Student: How does a binder grip a site that offers small nonpolar side chains, exposed backbone and a few polar groups, spread over helices, strands and loops?

Tutor: It has to fit the nonpolar surface while replacing the hydrogen bonds that buried polar groups once made with water.

Student: The site belongs to a Pseudomonas LysR family transcriptional regulator, possibly just one domain of it: MDVRHGRPNWPSYEVRTVRNEAVAVLAAPGLLAQRPVSQAADLLDCELILSEATLLKWPEWFAQQGLALPEKPYTLSFDRSYMTLEAASLGLGFALESTLLARKYLDSGALVEVAPQAFSAPVAAHHLVFPKAHSSFPRVRRFLGWMESELGHDFVF

The starting binder is a nanobody, numbered sequentially along its chain: EVQLQASGGGLVQAGGSLRLSCAASGRTFSLYPMAWFRQAPGKEREFVTAINGSGGSTSYTDSVKGRFTISRDNAKNTVYLEMNSLKPEDTAVYYCATSNFRSGRVIPLEELYQYWGQGTQVTVSS

This is the structural model for those sequences.
Amino acid sequence: MDVRHGRPNWPSYEVRTVRNEAVAVLAAPGLLAQRPVSQAADLLDCELILSEATLLKWPEWFAQQGLALPEKPYTLSFDRSYMTLEAASLGLGFALESTLLARKYLDSGALVEVAPQAFSAPVAAHHLVFPKAHSSFPRVRRFLGWMESELGHDFVF
Amino acid sequence: EVQLQASGGGLVQAGGSLRLSCAASGRTFSLYPMAWFRQAPGKEREFVTAINGSGGSTSYTDSVKGRFTISRDNAKNTVYLEMNSLKPEDTAVYYCATSNFRSGRVIPLEELYQYWGQGTQVTVSS
Repeated sequence: MDVRHGRPNWPSYEVRTVRNEAVAVLAAPGLLAQRPVSQAADLLDCELILSEATLLKWPEWFAQQGLALPEKPYTLSFDRSYMTLEAASLGLGFALESTLLARKYLDSGALVEVAPQAFSAPVAAHHLVFPKAHSSFPRVRRFLGWMESELGHDFVF
Repeated sequence: EVQLQASGGGLVQAGGSLRLSCAASGRTFSLYPMAWFRQAPGKEREFVTAINGSGGSTSYTDSVKGRFTISRDNAKNTVYLEMNSLKPEDTAVYYCATSNFRSGRVIPLEELYQYWGQGTQVTVSS
């Protein structure tokens, strides 16, 4: 039994989502005050920070909003989410990142979620992985039940 | 469409009290912060107080701390401002406002508030 991160694509294994994450549009308050965003199209004219680590990237996010993001080089690109979040907190651009990873920035107010109802995109980020032959084992079922009771609504079967 | 209706203003003697209300409609009220701003004659509009969507974070400008209290009733989509120990310098038009962002802390930047009520006049006589 194993815990894995990423989109579920393990065909020989049973996969249970352990924790959902929401990917949100995040910005420093100072940047947002200068660049008001009321709809997704407003972001087409904004500095967008690319995070290579995130499960949902800007082109896919815009497609979900019914828009096409023109291909162009990003001014800022990072391969670690914490770097993307730090750059966004300095007002260098808009980030598309997990609200779980951004929690300290959201709690302090260094970043805010932009249009949380319209722009938030839930993703299944963490998965419990075990051989399909084990799914009926009493110990596996008891363990899954215990996890559900401990994790609550963040745990999806 | 988000709409805000402020009420409860009036004329009061110094040391008196007033309660302002702001009713919101047009979206899920509990997700978003609500704020009060005020504008005295001949002055720029200034931040007074705000409360986040859950009610877990509040902020007050220094001149009203201890005298004003913001609260919200998410079942009624209404935010309140209890104003006690009023002073002549509290005389202003009071505006309620809200934004389309969410954070764990109130952010007292006027530019982040996209939706505004019409305001209610508060006059404190000496």

Tutor: Every structure and binding effect here is inferred by computation, not observed. The nanobody's CDR1 meets target P116 and Q117. Its CDR3 pairs with the backbone of target E113 and A115, and reaches target P29, L32, A33 and the stretch from L106 to V112. Each trial edits the incumbent, the best binder so far.

Student: How does binding shift, if at all, with L31H/N100S/S103L?

Tutor: It is predicted to shift sharply downward. In the incumbent, CDR1's L31 rests on target Q117, while CDR3's N100 pairs with the backbone of target A115 and S103 hydrogen-bonds to the backbone of target L106 and L111. Leucine cannot replace that serine's hydroxyl, but the variant has no reliable pose, and no single edit can be blamed.

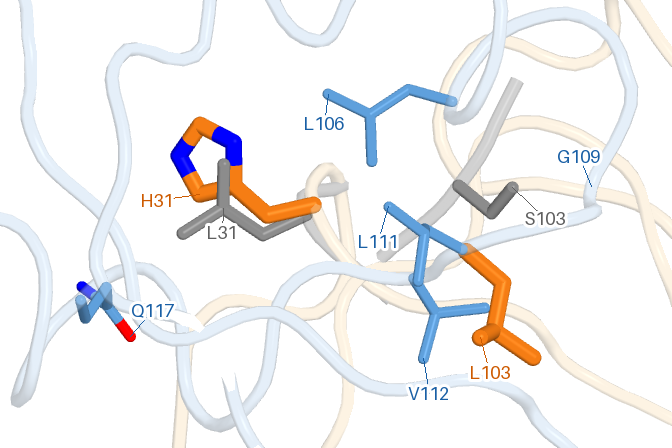
Binder edits S103L and L31H, overlaid on the earlier pose near target L106, V112 and Q117, with old side chains gray, new ones orange and target residues blue. Dashes in these pictures mark polar contacts in a single prediction; the text follows the consensus of the predictions, so the two can differ.

Student: Is E111D/L112F/Q114S favourable or unfavourable?

Tutor: Strongly unfavourable, by prediction. In CDR3, E111 lies against target A33, L112 covers target P29, L32 and A33, and Q114 hydrogen-bonds to the backbone of target V37. The two shorter residues may lose reach, or the ring may crowd the helical patch; the variant's placement is too uncertain to tell.

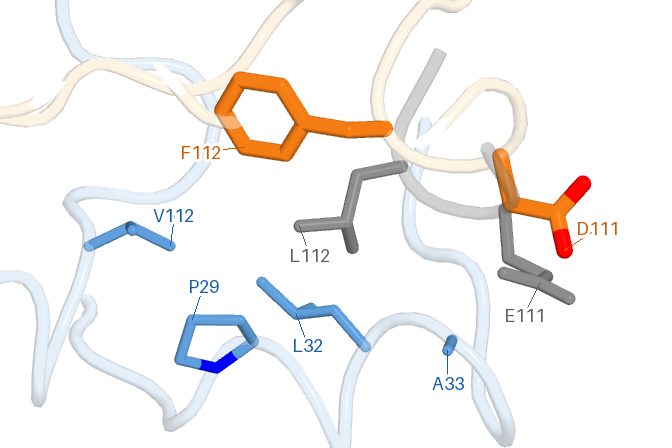
Binder edits L112F and E111D beside target P29, L32 and A33.

Student: Would ordering Y32F give me a better binder?

Tutor: No, a worse one is expected. Y32 in CDR1 sits against target P116 and hydrogen-bonds to target Q117. Phenylalanine keeps the ring but drops the hydroxyl, suggesting that this polar group matters, though no trustworthy pose shows the new contacts.

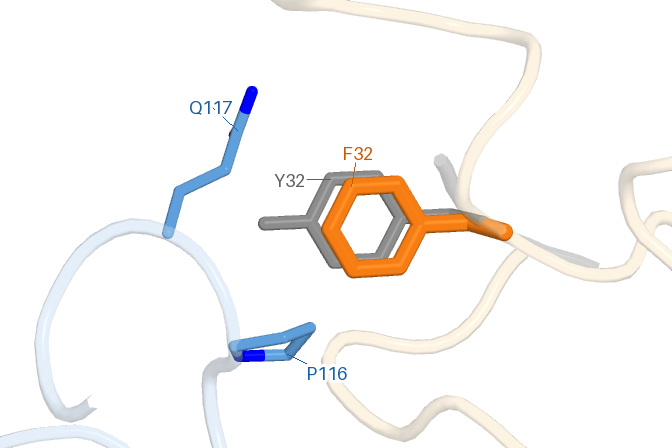
Binder edit Y32F beside target P116 and Q117.

Student: What does R105P do to affinity?

Tutor: It raises predicted affinity, and the variant becomes the incumbent. CDR3's R105 touches target S108, whereas proline lies against both S108 and G109. Its compact ring may fit this turn and stiffen the binder's loop, apparently outweighing the loss of binder S103's hydrogen bond to the backbone of target L106.

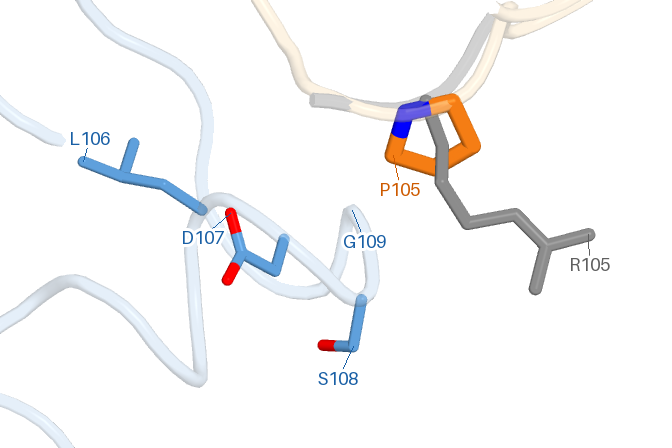
Binder edit R105P beside target L106, D107, S108 and G109.

Student: Explain what F101L/S103M/G104A does to binding.

Tutor: It greatly enhances predicted binding, so all these CDR3 edits carry forward. L101 meets target L32, V112 and V114, as phenylalanine does. M103 only grazes target V112, and A104 brushes target L106 and D107 without glycine's backbone bond to L106. Binder N100 trades packing on target A115 for a hydrogen bond to the backbone of target V37. The loop may settle better, but this trial cannot divide the credit.

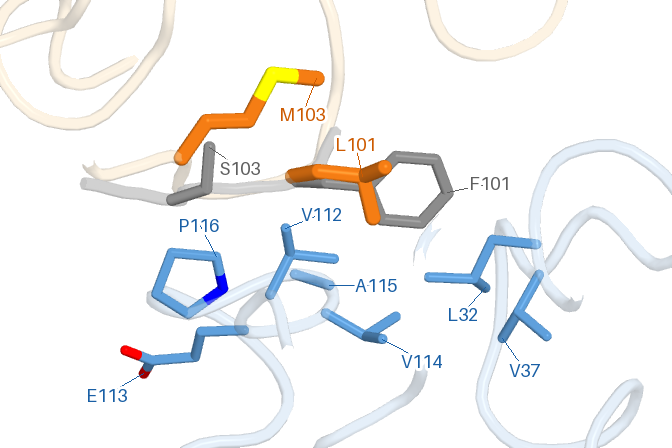
Binder edits F101L and S103M near target L32, V37, V112 and V114.

Student: Does R102I make it a weaker binder?

Tutor: Yes, much weaker in the prediction, with no dependable pose. CDR3's R102 pairs backbone to backbone with target E113 and lies along E113 and P116; in the starting design it also forms a salt bridge with E113. Isoleucine could keep the backbone bond, so the loss probably reflects arginine's length or charge.

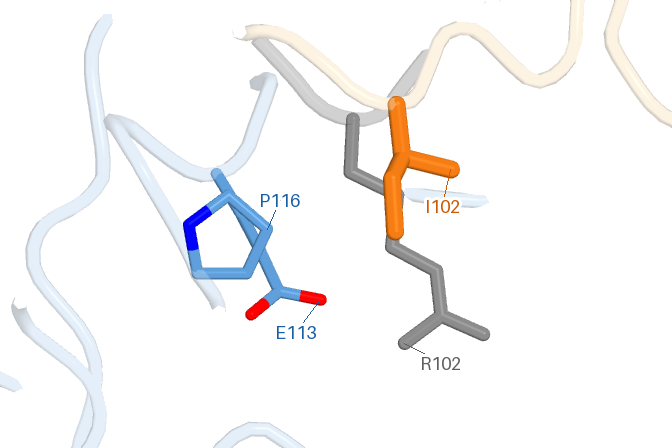
Binder edit R102I beside target E113 and P116.

Student: How does binding shift with L101F?

Tutor: Downward, as modelled. The restored phenylalanine still contacts target L32, V112 and V114, but binder N100 loses its bond to target V37 and returns to packing on target A115. This isolates leucine as a contributor to the earlier gain, perhaps because its smaller size lets its neighbour reach that backbone.

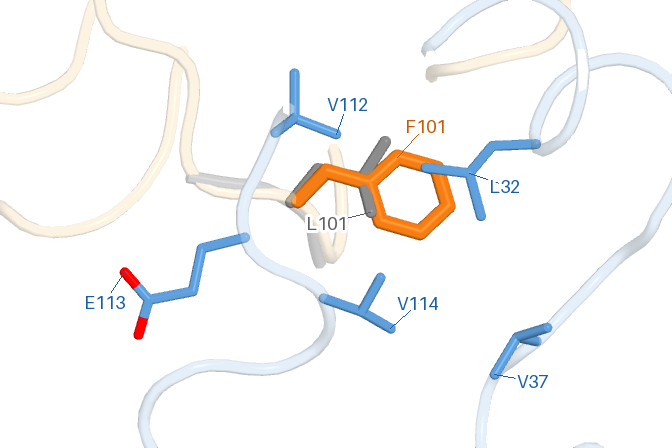
Binder edit L101F near target L32, V37, V112 and V114.

Student: Is E111W favourable or unfavourable?

Tutor: It is predicted to be highly unfavourable. Binder E111 rests against target A33, and the tryptophan variant cannot be placed with confidence. The indole may be too bulky, or the carboxylate may help in a way the contacts don't reveal.

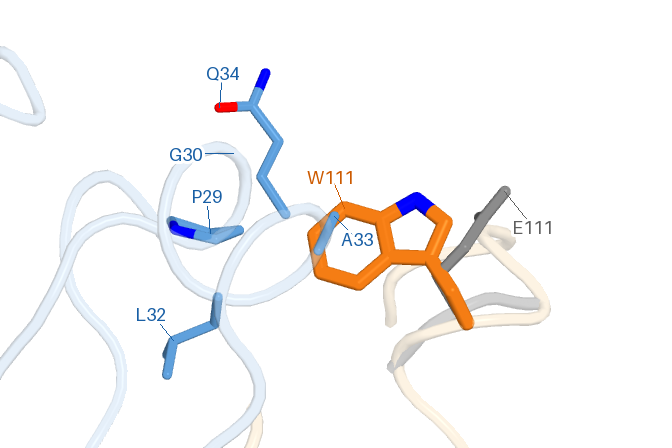
Binder edit E111W, overlaid on the earlier pose near target P29, L32, A33 and Q34.

Student: Would ordering L31N/N100Y/L101E get me a better binder?

Tutor: No, expect a far worse one. Binder L31 contacts target Q117, N100 bonds to the backbone of target V37 and A115, and L101 fills the patch of target L32, V112 and V114. A carboxylate on that greasy patch is a plausible culprit, as is losing asparagine's amide, but the edits come together and yield no credible pose.

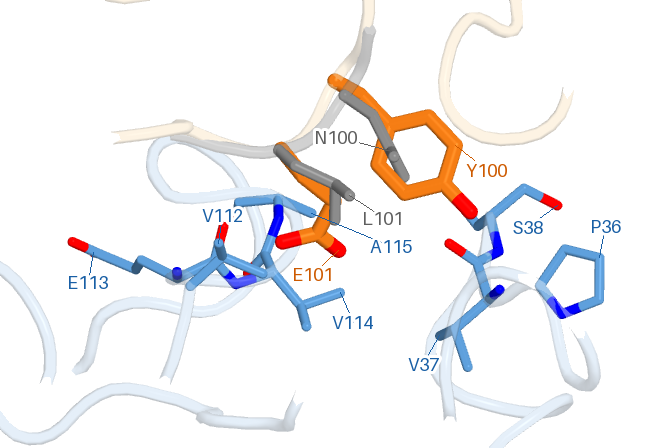
Binder edits L101E and N100Y, overlaid on the earlier pose near target V37, V112, V114 and A115.

Student: What does N52S/L101V/A104S do to affinity?

Tutor: It reduces computed affinity considerably. Binder position 52, in CDR2, has no stable target contact either way, and S104 skims target L106 and D107 just as alanine does. The visible difference is that V101 keeps target V112 but loses L32 and V114. Valine is probably too short, although the other edits may contribute.

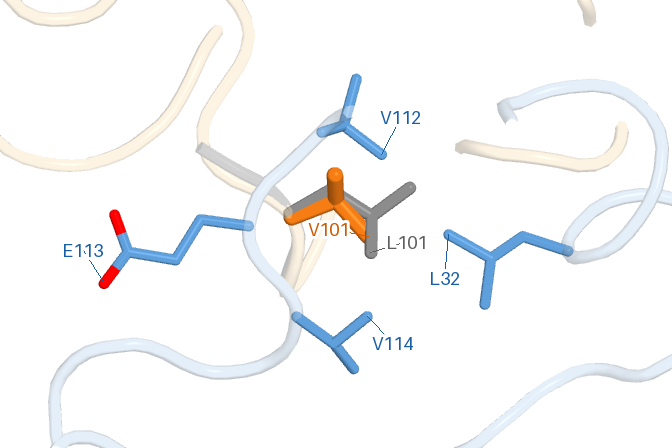
Binder edit L101V near target L32, V112 and V114.

Student: Explain the effect of R102Q on binding.

Tutor: It severely impairs predicted binding, leaving the pose unresolved. Glutamine is polar and flexible, yet it fails to stand in for arginine against target E113 and P116. Like isoleucine, it is shorter and uncharged, so reach, positive charge or both seem to matter.

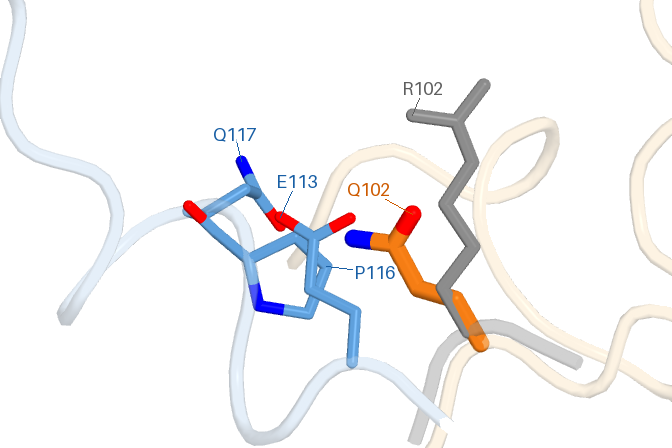
Binder edit R102Q, overlaid on the earlier pose near target E113, P116 and Q117.

Student: Does Q114L weaken the binder?

Tutor: No, it is predicted to be stronger, and becomes the incumbent. By now binder Q114 has no persistent target contact, its starting bond to target V37 being gone. Leucine lightly touches target P36 and V37. A nonpolar group may suit that edge, though such faint contact only partly explains the gain.

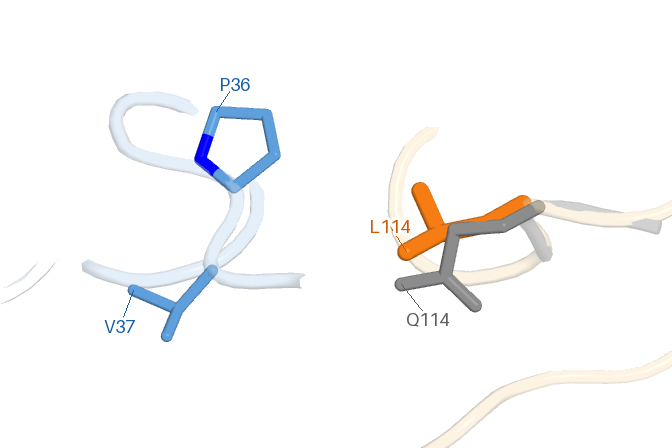
Binder edit Q114L beside target P36 and V37.

Student: Which way does binding shift with L101M/E111D/L112A?

Tutor: Steeply downward in the prediction, with no convincing pose. Binder L101 and L112 both contact target L32, and E111 adjoins target A33. Alanine would leave much of the helical patch uncovered, but the more flexible methionine and shorter aspartate could also hurt.

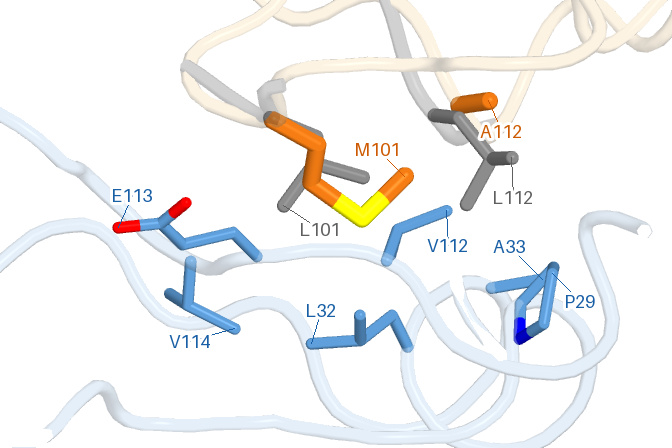
Binder edits L101M and L112A, overlaid on the earlier pose near target P29, L32, A33 and V114.

Student: Is I107N favourable or unfavourable?

Tutor: Neither; it looks neutral in the model, so the incumbent stays. CDR3's I107 sits on target P29, which asparagine only brushes, and binder A104 loses its packing against target D107. These contacts appear to be peripheral.

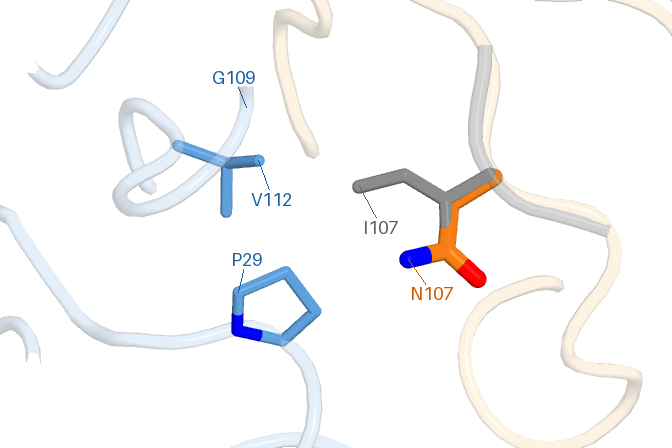
Binder edit I107N near target P29, G109 and V112.

Student: Would I get a better binder by ordering P105K?

Tutor: No, a much worse one is predicted. Binder P105 nestles against target S108 and G109, while the lysine variant finds no secure placement. Lysine and the original arginine are both long, flexible and positive, and both trail proline, suggesting a preference for compactness or backbone restraint.

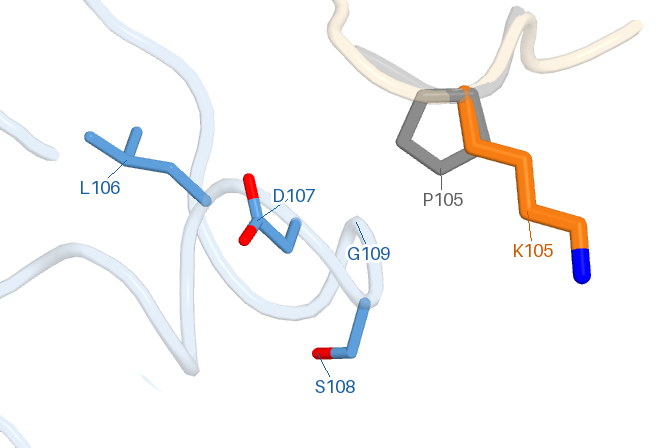
Binder edit P105K, overlaid on the earlier pose near target D107, S108 and G109.

Student: What does L112T do to affinity?

Tutor: It cuts predicted affinity sharply, and the pose becomes uncertain. Binder L112 spans target P29, L32 and A33. Threonine is shorter, branches near the backbone and brings a hydroxyl to a nonpolar surface. This lone edit shows the position's sensitivity, consistent with the losses in the combinations containing phenylalanine or alanine there.

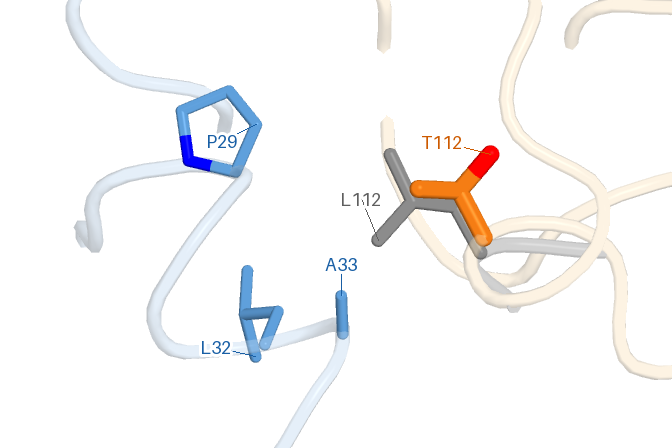
Binder edit L112T, overlaid on the earlier pose beside target P29, L32 and A33.

Student: Explain how L101I affects binding.

Tutor: It impairs modelled binding. Isoleucine keeps target L32 and V112 but no longer reaches V114. It has leucine's size and similar greasiness, so shape is the likely cause: like valine, it branches at the first side-chain carbon.

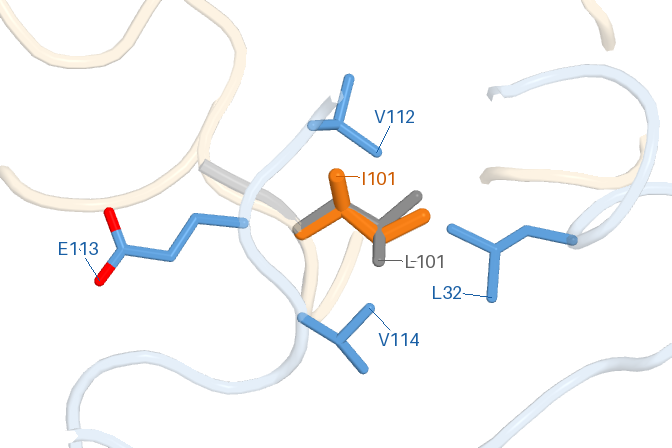
Binder edit L101I near target L32, V112 and V114.

Student: Is the binder weaker with N100F/P105H/L112I?

Tutor: Yes, far weaker by prediction. Binder N100 loses the amide available to target V37's backbone, P105 loses its ring beside target S108 and G109, and L112 changes branching over target P29, L32 and A33. Any could be costly, and with no well-defined pose their effects remain entangled.

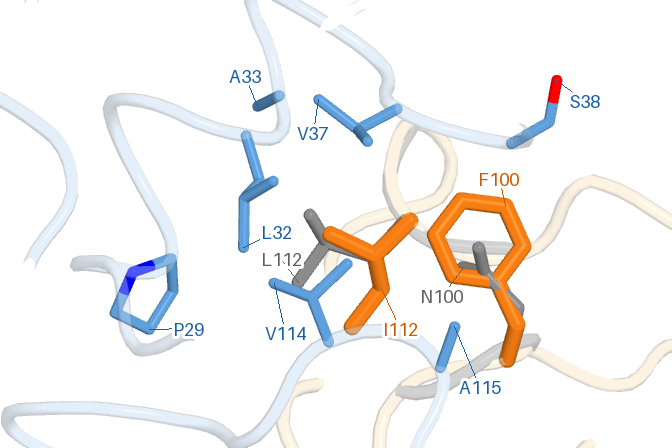
Binder edits N100F and L112I, overlaid on the earlier pose near target P29, L32, V37 and A115.

Student: Which design comes out best, and what does this target want?

Tutor: The best carries F101L/S103M/G104A/R105P/Q114L. It has a confidently modelled interface and is predicted to bind far better than the start: EVQLQASGGGLVQAGGSLRLSCAASGRTFSLYPMAWFRQAPGKEREFVTAINGSGGSTSYTDSVKGRFTISRDNAKNTVYLEMNSLKPEDTAVYYCATSNLRMAPVIPLEELYLYWGQGTQVTVSS

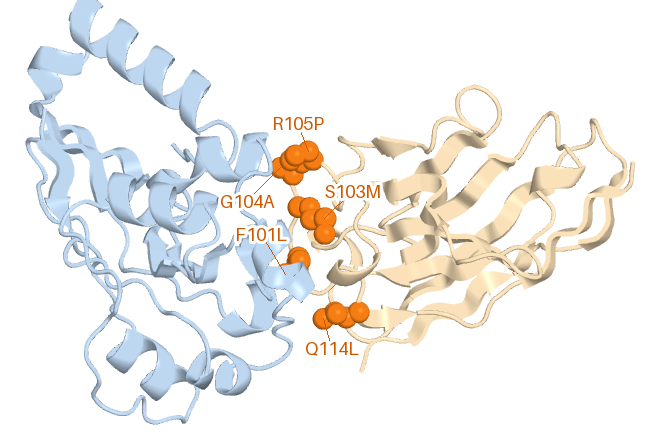
The whole final complex, with the target pale blue, the binder pale orange and side chains that differ from the start as orange spheres.

Tutor: The predictions favor a closely fitted CDR3, with leucine at binder 101 against target L32, V112 and V114, and leucine at binder 112 against target P29, L32 and A33. Alongside, they favor arginine at binder 102, which pairs with target E113 through both backbone and salt bridge, and proline at binder 105 against target S108 and G109. Binder N100 supplies hydrogen bonds to the backbone of target V37 and A115, though it is never edited alone.

Around that core, they favor keeping the binder's Y32 by target P116 and its E111 by target A33, with leucine at binder 114. The binder's T28 and L31 hold target Q117, and binder 107 tolerates a polar residue. What they disfavor is an aromatic ring or early branching at binder 101, a shorter uncharged residue at 102, a long cation at 105, tryptophan at 111 and a small polar residue at 112.